Biochemist: The target is a helix-turn-helix transcriptional regulator from Vibrio breoganii, possibly just one domain: MYVSIDTVAQQIDSSTPTIYRWIDNGTFISPIQFPGRTVRFDSNELDTYFEGLKEGRDVTELVRGIISARSSSTVDKG

The starting nanobody, numbered sequentially, is: EVQLVESGGGLVQAGGSLRLSCVASGIDFSDLMMAWYRQPPGNERDWVATIIGSIIGDADSVKGRFTVSRDNAKNTLYLQMNSLEPEDTATYYCWDLPNHIWGQGTLVTVSS

Predicted complex (target, then binder):
């Protein structure tokens, strides 16, 4: 499922400008580019990010791992 | 300039409680991504808890005993530590994740 940045901001009690600052700093995942200059977040990636956070994983490593997996994973259907 | 100042550390008996404070300046506290870490003597820094917006994660070793909260009006992050054990002895640091800023630390010593 794909969600807007406004939806993400509401879910974590934050704001759109704050999330953009975190993305720019490498501490939050970047959205996925869609045709027509639309951007969205993959809810599975958000779940991975927040689950890792709740387990004490380094947020920069979480972001790097999630972004890396976008280009190297072709088999995760499940 | 961003500055973080921890306070509230001290000597406490096992089973006791302390509340640590981290006062932040130079940032908008309403958009915090912050964490508590601790460094036991002679060891590396260990993660204690993280807060991002309304989301809190905490380490299994402190779960149920430590509570993270914040007061946005005072730009203060709190760590309420209950049921303290000698293994909780460490210097406790707050950490501003996006700006990579550490505080100076506050020492907590738990005696048996």
């Amino acid at each position: 499922m794909y969600v807007s940045i406004d939806t993400v901001a509401q879910q974590i009690d934050s704001s759109t400008p704050t999330i953009y600052r975190w993305i720019d700093n490498g501490t939050f995942i970047s959205p996925i580019q869609f045709p027509g200059r639309t951007v969205r977040f993959d809810s599975n990636e958000l779940d991975t990010y927040f689950e890792g956070l709740k387990e004490g994983r380094d947020v920069t490593e979480l972001v790097r791992g999630i972004i890396s997996a976008r280009s190297s994973s072709t088999v995760d259907k499940g | 300039e961003v500055q973080l100042v921890e306070s509230g550390g001290g000597l406490v008996q096992a089973g006791g409680s302390l509340r640590l404070s981290c006062v932040a300046s130079g940032i908008d506290f309403s958009d915090l991504m912050m964490a508590w870490y601790r460094q036991p003597p002679g060891n590396e820094r260990d993660w204690v808890a993280t807060i991002i917006g309304s989301i809190i994660g905490d380490a299994d070793s402190v779960k149920g005993r430590f509570t993270v909260s914040r007061d946005n009006a005072k730009n203060t992050l709190y760590l309420q530590m209950n049921s303290l054990e000698p293994e909780d002895t460490a210097t406790y640091y707050c950490w501003d994740l996006p700006n990579h800023i550490w505080g100076q630390g506050t020492l907590v010593t738990v005696s048996s």

Where do they meet?

Structural biologist: On a largely helical target surface, including hydrophobic I12, W22, Y49, F50, L53 and V59 and polar T18, R21, N25 and T27. All three CDRs take part, along with the binder's framework W47. The structures and binding effects here are computed rather than measured.

Biochemist: How's binding affected by G57S in CDR2 with P98S in CDR3?

Structural biologist: Negatively, the prediction says. G57 grazes target L53 and K54, while P98 rests on target W22 and hydrogen-bonds through its backbone to N25. This design has no reliable placement, so neither swap can be singled out.

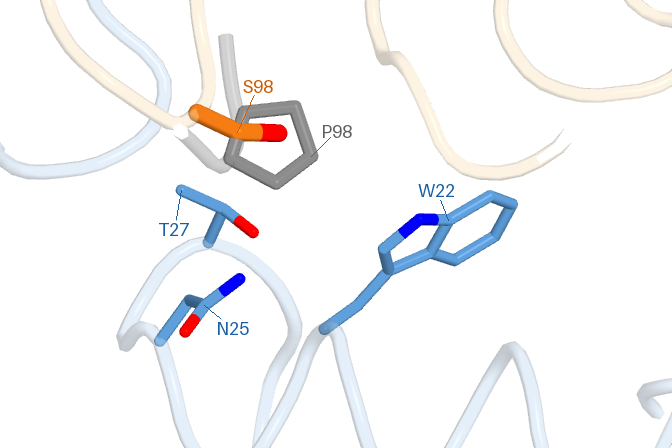
P98S near target W22, N25 and T27, with the old side chain gray, the new one orange and target residues blue. Throughout, dashed lines are the polar contacts of just the one model drawn; a bond that most other predictions lack is treated as absent in the text.

Biochemist: Hypothetically, would D31N in CDR1 with I52F in CDR2 make binding worse or better?

Structural biologist: Worse, as modelled. D31 hydrogen-bonds to target T18 and forms a salt bridge with R21; I52 nestles against target W22, Y49 and L53. Asparagine removes the charge and phenylalanine may crowd, but the pose is too uncertain to tell.

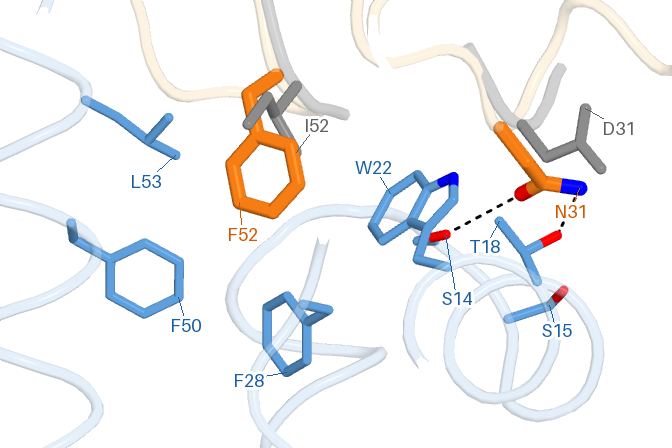
I52F and D31N near target T18, W22 and L53.

Biochemist: Is D31G with I52V something I'd regret ordering?

Structural biologist: No, predicted binding improves, making this the running best. Glycine gives up target T18 and R21. Valine keeps W22 and L53 but leaves Y49, and binder I55 gains target K54. Perhaps the smaller side chain lets CDR2 settle.

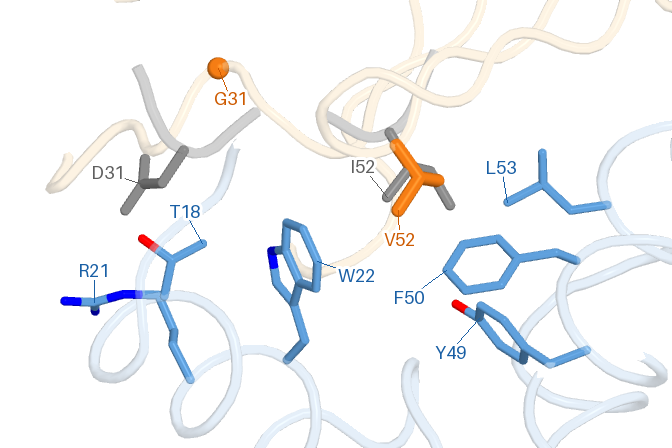
I52V and D31G near target R21, W22 and L53.

Biochemist: What does G57E with P98L do?

Structural biologist: It sharply weakens predicted binding, leaving no dependable pose. Glutamate adds bulk and charge beside target L53 and K54, and leucine replaces the rigid ring against W22 and N25. Either could unsettle its loop.

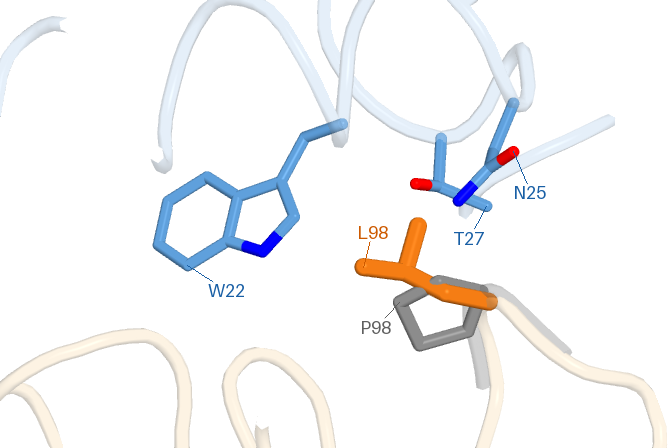
P98L, laid onto the earlier design's pose, near target W22, N25 and T27.

Biochemist: Would D28K in CDR1 with G57V be worse or better?

Structural biologist: Much worse, computationally, and the placement is unclear. D28 only brushes target R21, which lysine might repel. Valine could restrict a backbone that glycine leaves flexible.

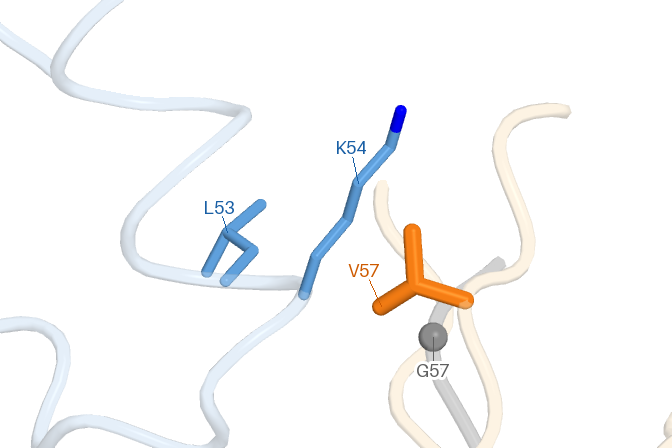
G57V near target L53 and K54.

Biochemist: Would I regret M33Y in CDR1 with I56Q in CDR2?

Structural biologist: Probably; predicted binding gets worse. M33 lies against target W22 and T27. Tyrosine touches W22, L53 and V59 and hydrogen-bonds to Y49 and T27's backbone, but binder T50 loses target L53. Position 56 skims target K54 either way. New hydrogen bonds don't guarantee a better fit.

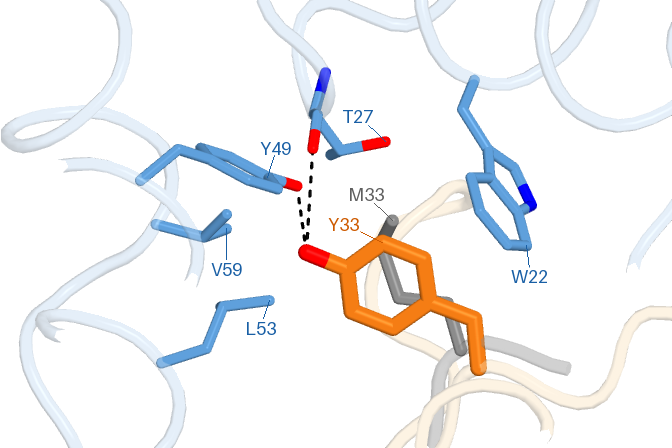
M33Y near target W22, T27, Y49 and L53.

Biochemist: How's binding affected by G53L in CDR2 with H100F in CDR3?

Structural biologist: Very negatively, in a prediction with no settled pose. H100 has no lasting target contact, while G53 sits just beside target I12, D13 and W22, where leucine may lack room.

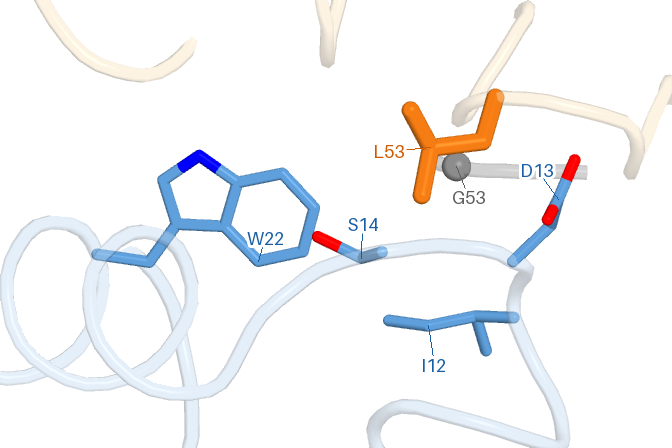
G53L near target I12, D13 and W22.

Biochemist: Worse or better with M33F and, in CDR2, T50W?

Structural biologist: Far worse, as computed. M33 already meets target W22 and T27, and T50 meets L53. Two aromatic rings might overfill that space, though no trustworthy pose shows it.

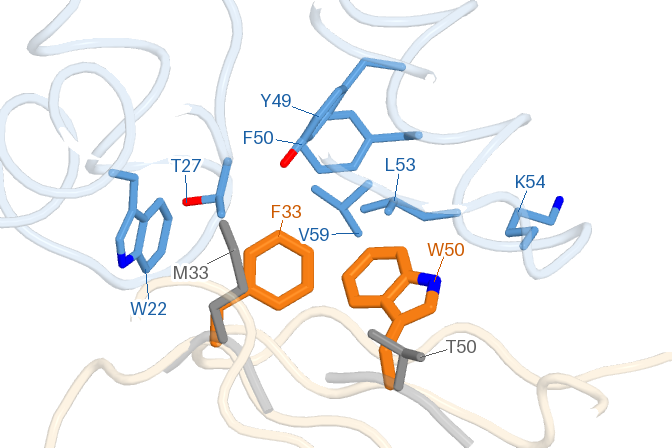
M33F and T50W near target W22, T27 and L53.

Biochemist: Would I regret M33A with P98N?

Structural biologist: Probably; predicted binding falls steeply and the placement becomes uncertain. Alanine is likely too short for methionine's contacts with target W22 and T27, and asparagine removes the proline ring against W22.

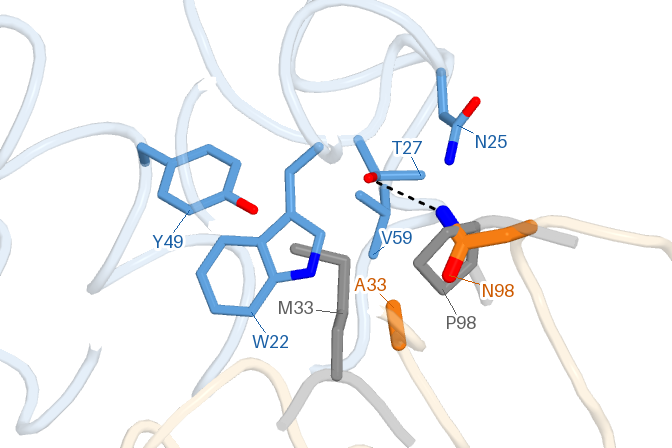
P98N and M33A near target W22, N25 and T27.

Biochemist: How's binding affected by L32M in CDR1 with P98N?

Structural biologist: Positively, by prediction, so this becomes the running best. L32 touches target S14, T18 and W22, whereas methionine has no stable contact. N98 trades proline's packing for a hydrogen bond to target T27. The previous design also has P98N, which suggests M33A is the trouble there, unless L32M compensates here.

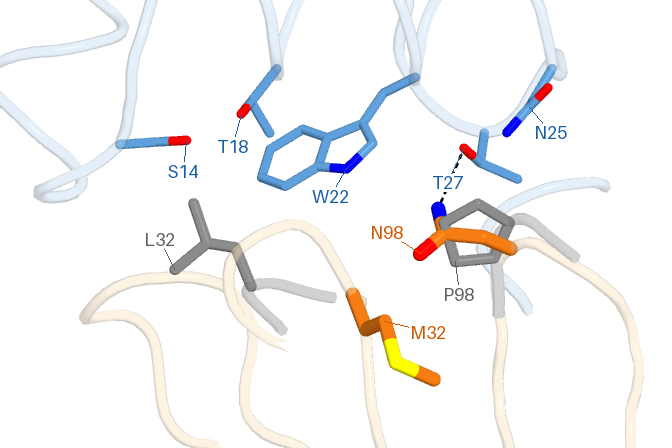
P98N and L32M near target T18, W22 and T27.

Biochemist: Would G31D with M32T make it worse or better?

Structural biologist: Better, as modelled, and both carry into the running best. Aspartate keeps the backbone hydrogen bond that G31 now makes to target W22, and recovers the T18 hydrogen bond and R21 salt bridge. T32 only grazes W22. That hints that I52V drives the earlier gain, though neither swap is isolated.

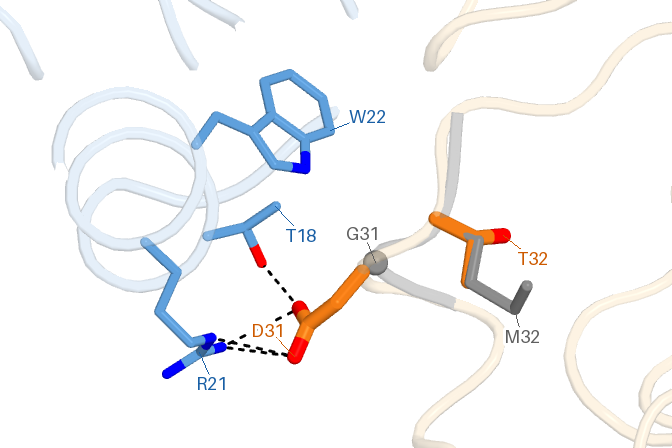
G31D and M32T near target T18, R21 and W22.

Biochemist: Is V52Y with N98T one I'd regret?

Structural biologist: Probably; expected binding is far worse, with no convincing pose. Tyrosine may be too large for valine's place against target W22 and L53, echoing phenylalanine. Threonine may be too short for N98's hydrogen bond to target T27.

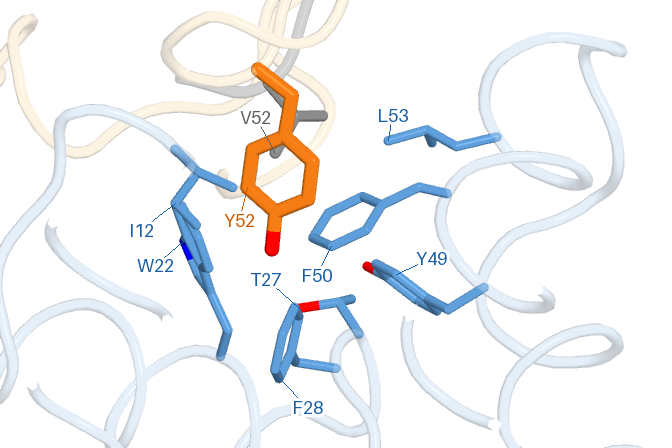
V52Y near target W22, Y49 and L53.

Biochemist: How's binding affected by N98Q with H100R?

Structural biologist: It isn't, really, in the prediction, so the running best stays. Glutamine keeps a hydrogen bond to target T27 and leans on W22, but loses the backbone bond to N25. Where histidine brushes target T60, arginine forms a salt bridge with D58. Binder T50 loses target L53, so gains and losses may cancel.

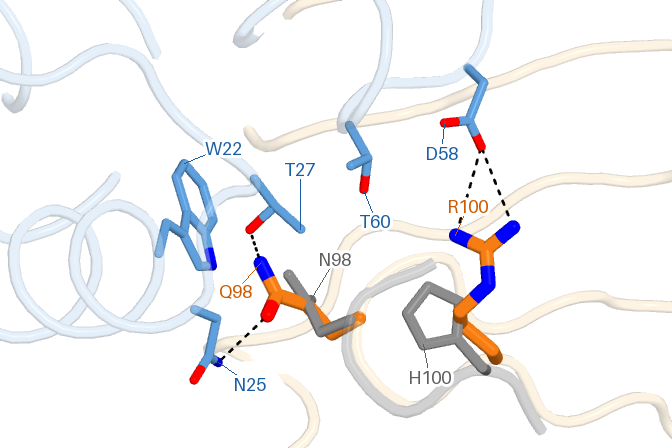
N98Q and H100R near target W22, T27 and D58.

Biochemist: Would G53P with I55V, both in CDR2, be worse or better?

Structural biologist: Much worse, as predicted. Proline presses on target W22, where glycine skims I12 and D13. Valine keeps target F50 and K54 but loses I12. Binder M33 also loses target T27 and V59, and binder T50 loses L53, suggesting the interface shifts.

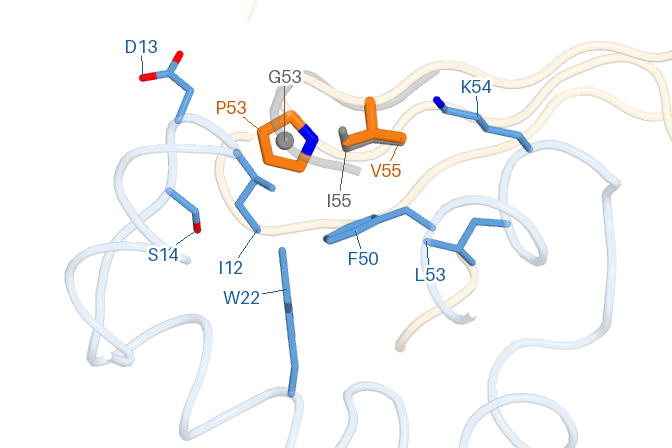
I55V and G53P near target I12, W22 and F50.

Biochemist: Would I regret D31Q with M33N?

Structural biologist: Probably; modelled binding drops sharply. Glutamine hydrogen-bonds to target S14 and S15's backbone, giving up the bonds to T18, R21 and W22. N33 keeps only W22. Binder N98 gains target W22, but T50 loses L53 and S54 loses a hydrogen bond to I12. Neutral amides seem poor substitutes for this charge and hydrophobic reach.

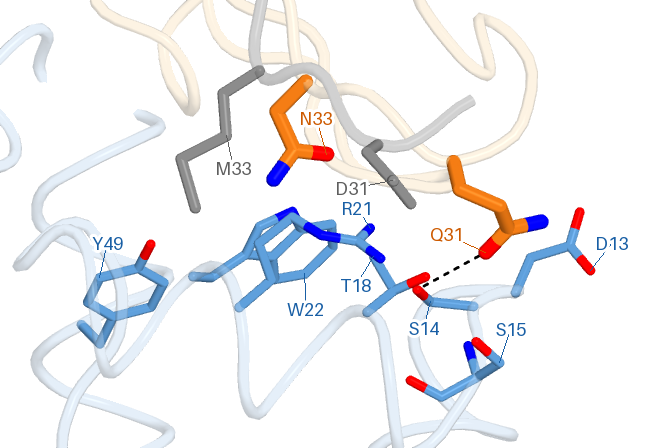
D31Q and M33N near target S14, R21 and W22.

Biochemist: How's binding affected by G57S with N98T?

Structural biologist: Very negatively, by prediction. Serine goes beyond glycine's light touch on target K54 and hydrogen-bonds to L53's backbone, but threonine loses the bonds to N25 and T27. Binder M33 gains target F28, while W47 loses E55 and I55 loses K54.

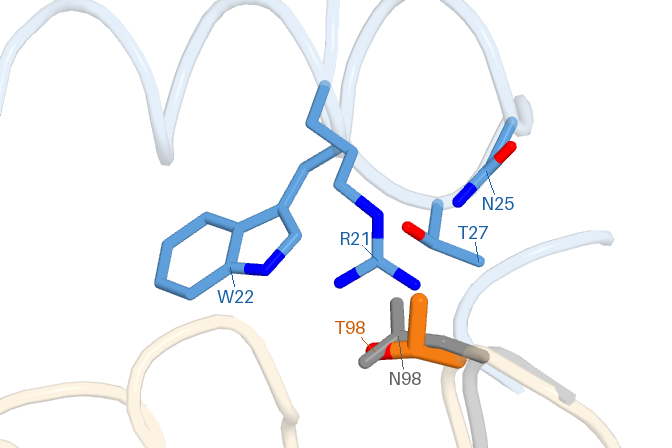
N98T near target W22, N25 and T27.

Biochemist: Which design is best overall?

Structural biologist: The one from G31D with M32T, which differs from the start by L32T, I52V and P98N. Its predicted binding is far better, with moderate confidence in the interface: EVQLVESGGGLVQAGGSLRLSCVASGIDFSDTMMAWYRQPPGNERDWVATIVGSIIGDADSVKGRFTVSRDNAKNTLYLQMNSLEPEDTATYYCWDLNNHIWGQGTLVTVSS

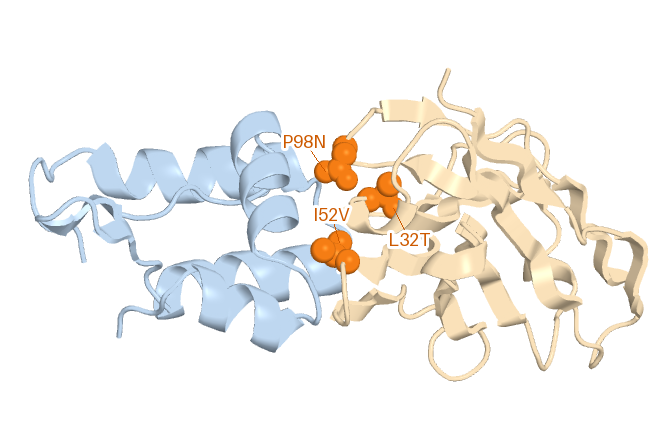
The final complex, with the target pale blue, the binder pale orange and side chains differing from the start as orange spheres.

Biochemist: So what does this target want from a binder?

Structural biologist: The predictions favor modestly sized hydrophobic side chains around target W22 and L53: flexible methionine at binder position 33 and valine at 52, supported by T50. Binder I55 covers target I12, F50 and K54, L97 meets V59, and W47 meets E55 and G56.

For polar contacts, they favor aspartate at 31 facing target T18 and R21, serine at 54 bonding to I12's backbone, and an amide at 98 reaching T27. Position 32 needs little target contact.

They disfavor aromatics at 33, 50 and 52, shorter side chains at 33, threonine at 98, and replacing the glycines at 53 and 57. Every swap comes paired with another, so these preferences remain inferences.